# A minibinder on the strands and loops of a DUF3833 protein

The surface this binder covers belongs to a DUF3833 family protein from Polymorphobacter sp. It consists of β-strands bearing mostly nonpolar side chains, bordered by loops and by several arginines. The 73-residue minibinder lays its third helix across this surface, with its fourth helix alongside.

Target sequence: MRTNWGFMAALLLSGCVTPMALDGFDHAGLVLRPEQFFAGKTHGWGVLQTRGGRPSRQFEVSGEGETDAQGRFHLRQTVRWNDGSRTAREWVMTREGASGYRATLTDAKGPVTAAVRGNVFHLRYRLADPAVVMEQYLYLQADGVTVLNTGTVTAMGVPVAHLSERIVRIVPAQP

Starting binder: SDEEKYISALREALGLPEGAPKEEVEKKFEELLKKKNPNASDEQIEFLIDIAASLMLILKTEKFVKFVRQLVQ

In silico complex, binder last:
Amino acid sequence: MRTNWGFMAALLLSGCVTPMALDGFDHAGLVLRPEQFFAGKTHGWGVLQTRGGRPSRQFEVSGEGETDAQGRFHLRQTVRWNDGSRTAREWVMTREGASGYRATLTDAKGPVTAAVRGNVFHLRYRLADPAVVMEQYLYLQADGVTVLNTGTVTAMGVPVAHLSERIVRIVPAQP
Amino acid sequence: SDEEKYISALREALGLPEGAPKEEVEKKFEELLKKKNPNASDEQIEFLIDIAASLMLILKTEKFVKFVRQLVQ
Repeated sequence: MRTNWGFMAALLLSGCVTPMALDGFDHAGLVLRPEQFFAGKTHGWGVLQTRGGRPSRQFEVSGEGETDAQGRFHLRQTVRWNDGSRTAREWVMTREGASGYRATLTDAKGPVTAAVRGNVFHLRYRLADPAVVMEQYLYLQADGVTVLNTGTVTAMGVPVAHLSERIVRIVPAQP
Repeated sequence: SDEEKYISALREALGLPEGAPKEEVEKKFEELLKKKNPNASDEQIEFLIDIAASLMLILKTEKFVKFVRQLVQ
């Protein structure tokens, strides 16, 4: 195991620009709906950083989303890490009202908070006990096919990691 | 040193004998994390280890020991 004991845990200070009130990202007519953006194939590239601000882990995410006969949106994701290892997970989401979603994630410990306001999709869920929490903000871009995803991991209320990811819709080649 | 304090606190949290060497302590922590998280990739396990190391810099030893015990439980 290699640890970077000499680095300050300054990740959130450098990576956490005040993420503005949700209305600060309300581009006219630009609305992020996960069941629309993630429908079909998507691909993401990202980094997960702990302490010291340097990238420590790189990953790619292949996503496949579809709505079932009961109207629930399923997003299956395969995460490929820079060591070649792979992790699979699934989101299940159902819209509840104008902004809310009922959501689950395969390995989340307990409920997932999920909501949309304008071009922003906000997620919060527990990754591990005790109190290892991921909070994410996903921002649909003006091109309608790109999402920028930011995440902060806290452990016992202390920020310990930051995630950045660019996600794009994959247009299938026309036969 | 900070590493010595981390290993000592981890040794305590995991219930290992006072004389257990650093390598044995680290191996045991990894083994318990894998047991608790059988579907986790090596990178996910390393991430949890990094989180623990980060918390040792910030938490009092008592809270750190409690966190580790709950993390591997």

All structures and binding effects described here are computed, not measured. Every change is made in the binder, and each trial is compared with the parent sequence, meaning the best design up to that point.

## Helix 3 on the strands and at Arg57

Trial 1 combines Asp2Ser and Phe47Trp. Asp2, in helix 1, has no lasting contact with the target, while Phe47, in helix 3, rests on the target's Leu48, Thr50, Val153 and Ala161. The pair is predicted to bind more weakly. Ser2 also stays clear of the target, and the tryptophan trades Thr50 for Leu127. Nearby, the binder's Glu46 gains a salt bridge to target Arg57, and its Asp50 meets target Arg54. The larger ring may fit less well, although the contacts show no clear defect and Ser2 could contribute.

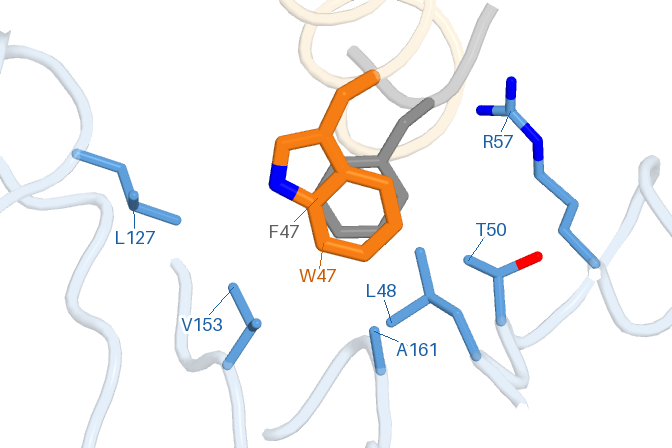
Phe47Trp among target Leu48, Thr50, Leu127, Val153 and Ala161, with the old side chain in gray, the new one in orange and target residues in blue. Here and below, any dashes link polar atoms that lie close in one sampled model; the text follows the consensus of the predictions, so the two can differ.

Trial 2 makes Glu43Tyr alone. The glutamate forms a salt bridge with the target's Arg57 and leans on Trp81, but also lies near the like charge of Asp83. Predicted affinity is essentially unchanged. The tyrosine lies against all of these residues, and binder Glu46 pairs with Arg57. Relief of the repulsion, together with this substitute pairing, probably offsets the lost salt bridge.

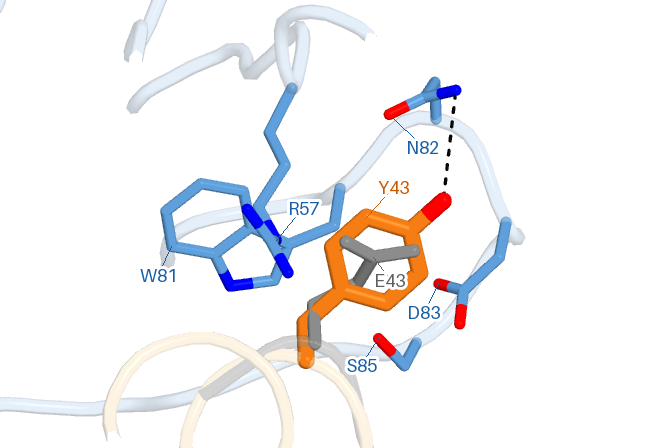
Glu43Tyr beside target Arg57, Trp81 and Asp83.

Trial 3 pairs Asp2Glu, away from the interface, with Asp50Asn, at a helix 3 residue that forms a salt bridge to target Arg57. Predicted affinity decreases. Glu2 finds no steady partner, and Asn50 only grazes the target's Arg54 and Arg57. Asparagine keeps the shape of aspartate without its charge, so weaker attraction to the arginines is the likely cause.

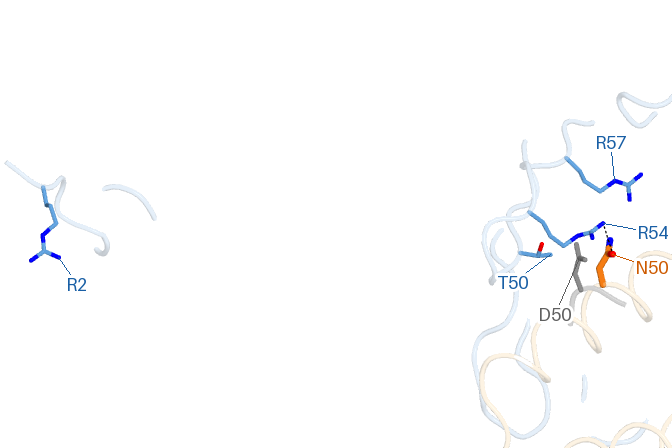
Asp50Asn near target Thr50, Arg54 and Arg57.

Trial 4 introduces Phe47Met and Leu57Ile. Phe47 sits on the nonpolar strand patch around target Val153, and the binder's Leu57 just brushes target Arg51. The combination is predicted to be severely damaging. No reliable bound arrangement emerges, so the new contacts are unknown. A flexible methionine may be a poor substitute for a flat ring, and β-branched isoleucine may suit the helix less well.

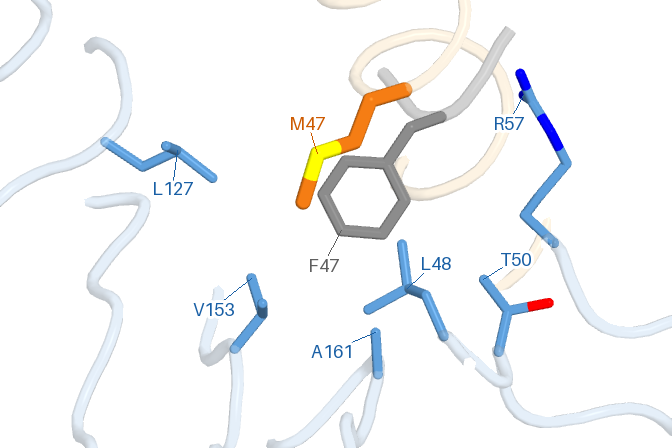
Phe47Met with target Leu48, Thr50, Val153 and Ala161.

## The Val158 patch, the Pro130 loop and the polar border

Trial 5 brings Leu55Met and Phe67Tyr together. Leu55, in helix 3, touches the target's Ala155, Val158 and Val160, while Phe67, in helix 4, covers Pro130, Val132 and Met156. These changes are predicted to destabilize the complex. Methionine retains only Ala155, and tyrosine loses Val132. Thinner coverage of this nonpolar area is a plausible reason, though either change could be responsible.

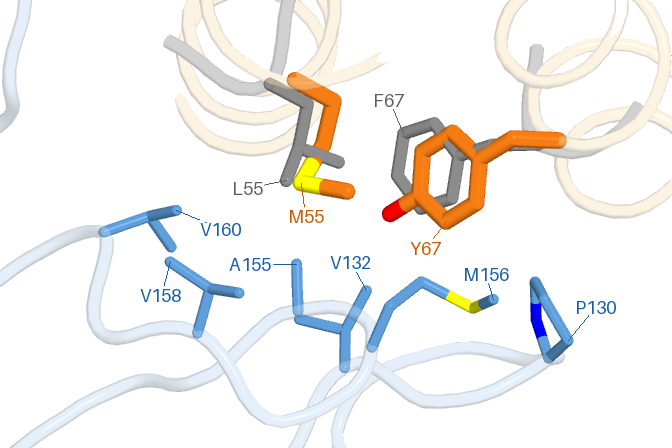
Leu55Met and Phe67Tyr against target Pro130, Val132, Ala155, Met156, Val158 and Val160.

Trial 6 makes Glu43Gln and Ser54Ala. Glu43 lies between the opposite charges of target Arg57 and Asp83, and Ser54 touches target Val160. This design is predicted to bind more tightly and becomes the parent sequence. Gln43 hydrogen-bonds to both Arg57 and Asp83 while staying on Trp81. Ala54 touches target Arg51 as well as Val160, and binder Asp50 now rests against target Arg54. A neutral amide can partner either charge, and alanine suits both a helix and a nonpolar neighbor, so each change may help.

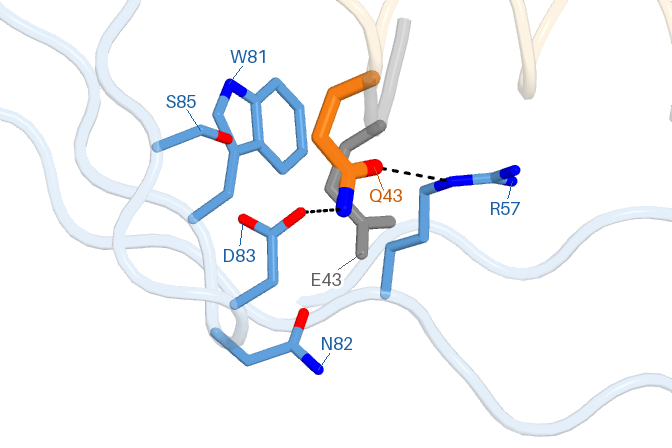
Glu43Gln with target Arg57, Trp81, Asp83 and Ser85.

Trial 7 changes both isoleucines on the contact face of helix 3, with Ile51Val and Ile58Tyr. Ile51 touches target Val160, and Ile58 lies against target Arg51 and Val158. Predicted affinity increases, and both changes are carried forward. The smaller valine still reaches Val160, while the tyrosine keeps the old contacts and adds a hydrogen bond to Arg51. A ring with a polar tip seems suited to this boundary between nonpolar and charged surface, though its effect is not separated from that of Val51.

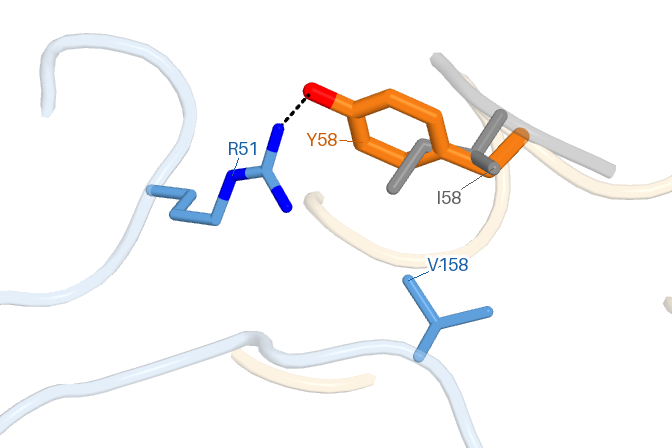
Ile58Tyr beside target Arg51 and Val158.

Trial 8 combines Leu55Val and Phe67Gly. In the parent sequence, Leu55 contacts target Ala155 and Val158, and Phe67 spans Pro130, Val132, Ala155 and Met156. The pair is predicted to destabilize the complex greatly. The binder cannot be placed on the target with confidence. Shortening the leucine and removing the ring probably hollows out the nonpolar contact, and glycine may also loosen helix 4.

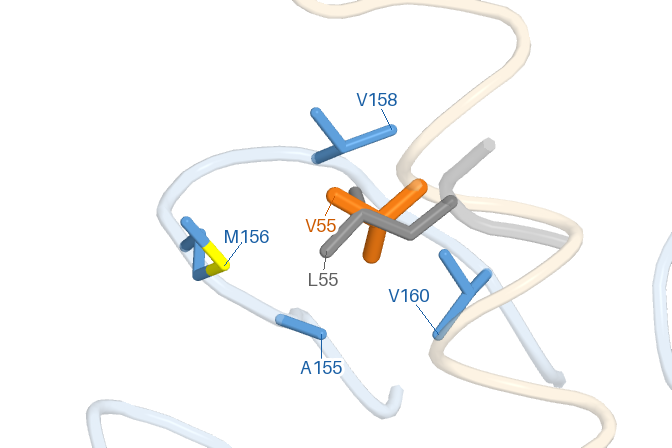
Leu55Val near target Ala155, Met156, Val158 and Val160.

Trial 9 makes only Leu55Phe, replacing the leucine that lies on target Ala155 and Val158. Predicted affinity decreases sharply. The phenylalanine keeps those partners and even adds Met156, so the contacts do not explain the loss. The rigid ring may be too bulky to let the helices settle.

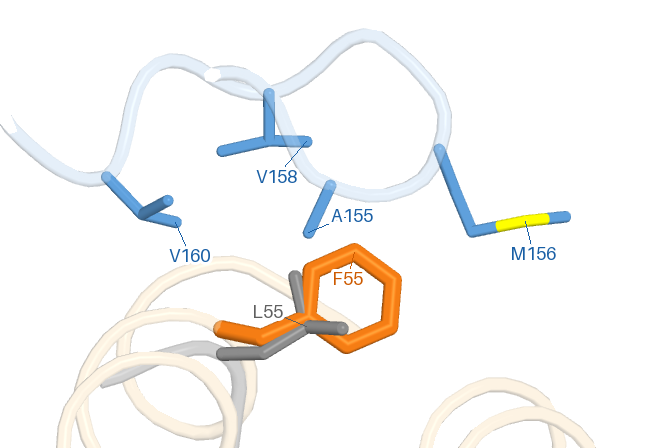
Leu55Phe with target Ala155, Met156 and Val158.

Trial 10 enlarges side chains at separate sites, with Asp50Glu and Phe67Trp. Asp50 now touches target Thr50 and forms salt bridges with Arg54 and Arg57, while Phe67 covers the patch between target Pro130 and Met156. The pair is predicted to be tolerated, with no clear gain, and is not adopted. Glu50 keeps the Arg57 salt bridge and hydrogen-bonds to Thr50, but loses its charge pairing with Arg54. Trp67 gives up Val132 and Ala155 and hydrogen-bonds to the Pro130 backbone. Binder Ser41 also loses a hydrogen bond to target Thr87. Gains and losses may roughly cancel, with the acid and the aromatic ring both preserved.

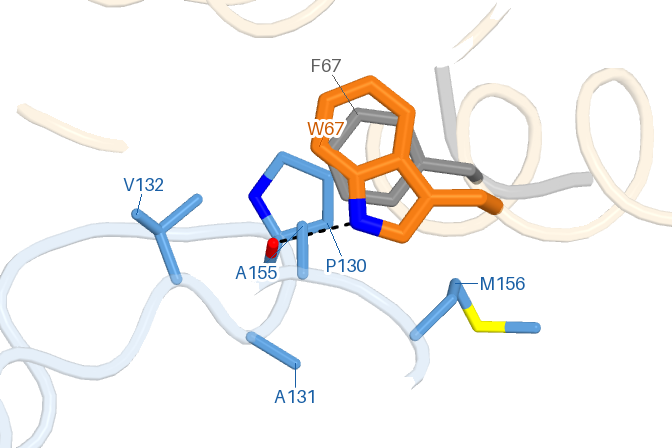
Phe67Trp beside target Pro130, Val132, Ala155 and Met156.

## The rim and the center of the interface

Trial 11 restores starting residues through Gln43Glu and Tyr58Ile. Gln43 hydrogen-bonds to target Arg57 and Asp83, and Tyr58 to target Arg51. The reverted design is predicted to bind more weakly. Glu43 regains its salt bridge but again faces the negative charge of Asp83, and Ile58 packs without a hydrogen bond. Since Val51 and Ala54 remain, at least one of Gln43 and Tyr58 appears to be useful.

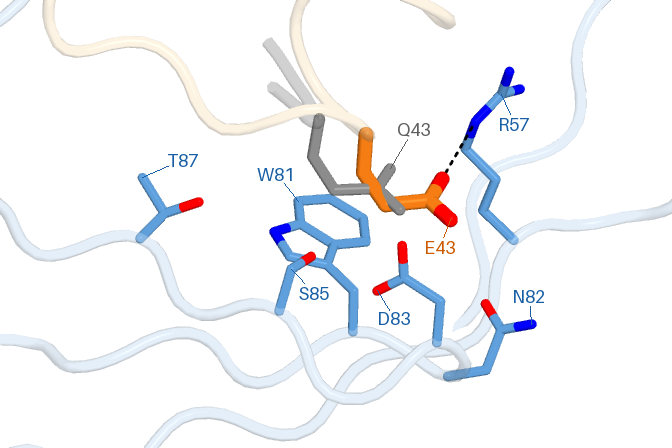
Gln43Glu with target Arg57, Trp81 and Asp83.

Trial 12 makes Gln70Arg in helix 4, where the glutamine touches target Pro130. Predicted affinity stays about level, and the parent sequence is retained. Arginine makes the same contact and finds no charged partner, suggesting that the side chain's stem matters more here than its tip.

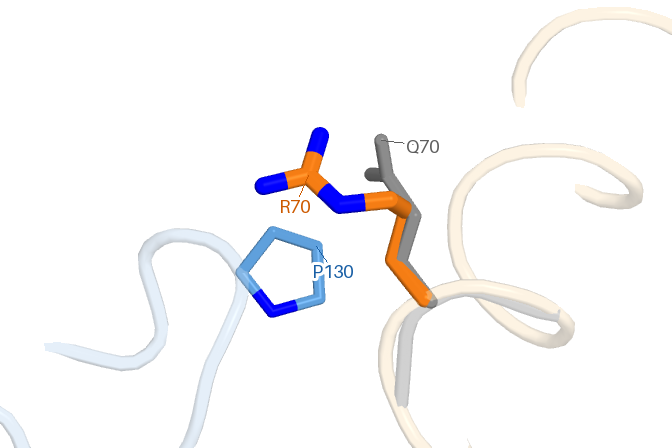
Gln70Arg next to target Pro130.

Trial 13 combines Phe47Val and Leu55Met. Phe47 currently contacts target Leu48, Arg57, Val153 and Ala161, and Leu55 contacts Ala155 and Val158. The design is predicted to bind far more weakly. Val47 reaches only Leu48. Met55 keeps Ala155 and exchanges Val158 for Met156 and Val160, while binder Phe67 loses target Val132. Valine probably leaves a gap over the strands, but methionine was also part of the setback in trial 5 and may share the cost.

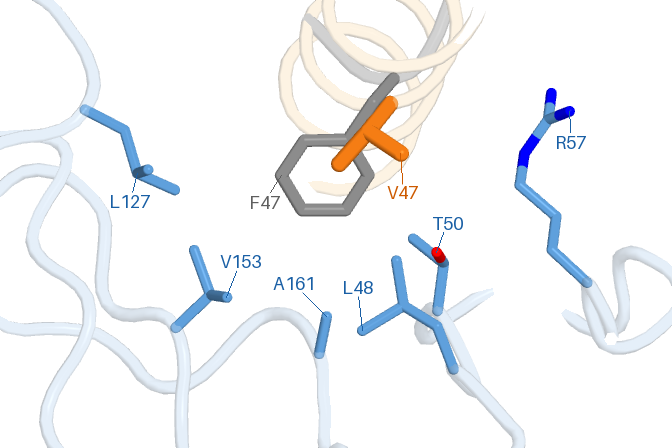
Phe47Val with target Leu48, Arg57, Val153 and Ala161.

Trial 14 makes Gln44Phe alone. This helix 3 glutamine touches target Thr87 and hydrogen-bonds to Asp107. The change is predicted to be advantageous and enters the parent sequence. The ring lies on target Leu127 instead, and binder Leu71 gains contact with target Pro130, although binder Ser41 loses its bond to Thr87. Burying more nonpolar surface seems to be worth more than these hydrogen bonds, for which water can compete.

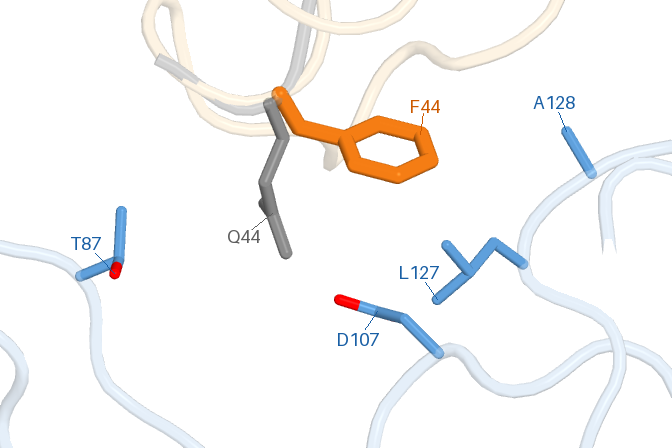
Gln44Phe with target Thr87, Asp107 and Leu127.

Trial 15 makes Asp50His, replacing the acid that touches target Thr50 and pairs with Arg54 and Arg57. It is predicted to destabilize the complex. Histidine preserves the packing, but forms hydrogen bonds to the arginines in place of salt bridges. Together with the asparagine and glutamate trials, this suggests that negative charge is what counts here.

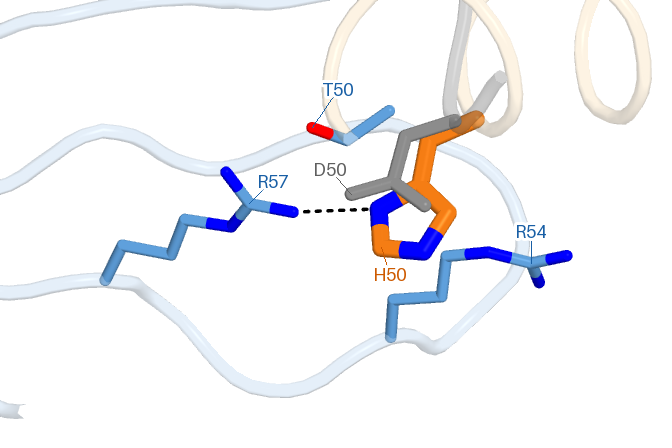
Asp50His beside target Thr50, Arg54 and Arg57.

## What the target favors

The best design is that of trial 14, carrying Glu43Gln, Gln44Phe, Ile51Val, Ser54Ala and Ile58Tyr. It is predicted to bind far more tightly than the starting binder, and its interface is modelled with confidence. In this model, Gln43 hydrogen-bonds to target Arg57 and Ser85, and Tyr58 rests on target Val158 without the earlier bond to Arg51.

Final binder: SDEEKYISALREALGLPEGAPKEEVEKKFEELLKKKNPNASDQFIEFLIDVAAALMLYLKTEKFVKFVRQLVQ

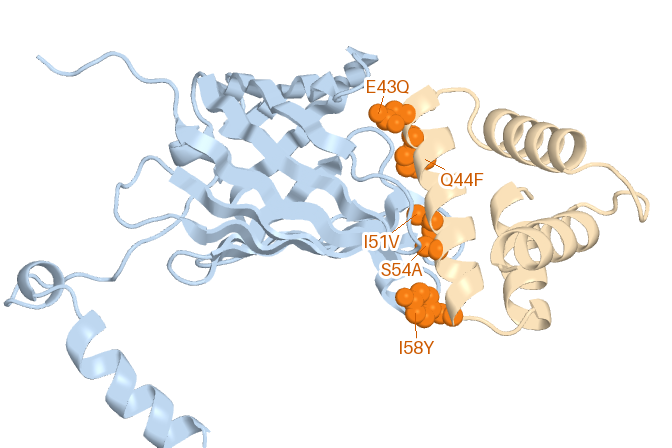
The whole final complex, with the target in pale blue, the binder in pale orange and side chains that differ from the start as orange spheres.

The predictions favor a closely fitted nonpolar center. On the binder, this means phenylalanine at 47 over target Leu48, Val153 and Ala161, leucine at 55 on Ala155 and Val158, and an aromatic ring at 67 between Pro130 and Met156. Phenylalanine at 44 extends the center to target Leu127. Valine at 51 and alanine at 54 suit target Val160, though neither was tested alone.

At the border, the predictions favor an acid at binder position 50, facing target Arg54 and Arg57. They also support neutral glutamine at 43 near target Asp83 and tyrosine at 58 beside target Arg51, on evidence from paired changes. Position 70 accepts glutamine or arginine.

The predictions argue most directly against a bulky ring at 55 and against losing the charge at 50. Every design that replaced Phe47 or Leu55 fared worse, as did the one without a ring at 67, although most of these carried another change as well.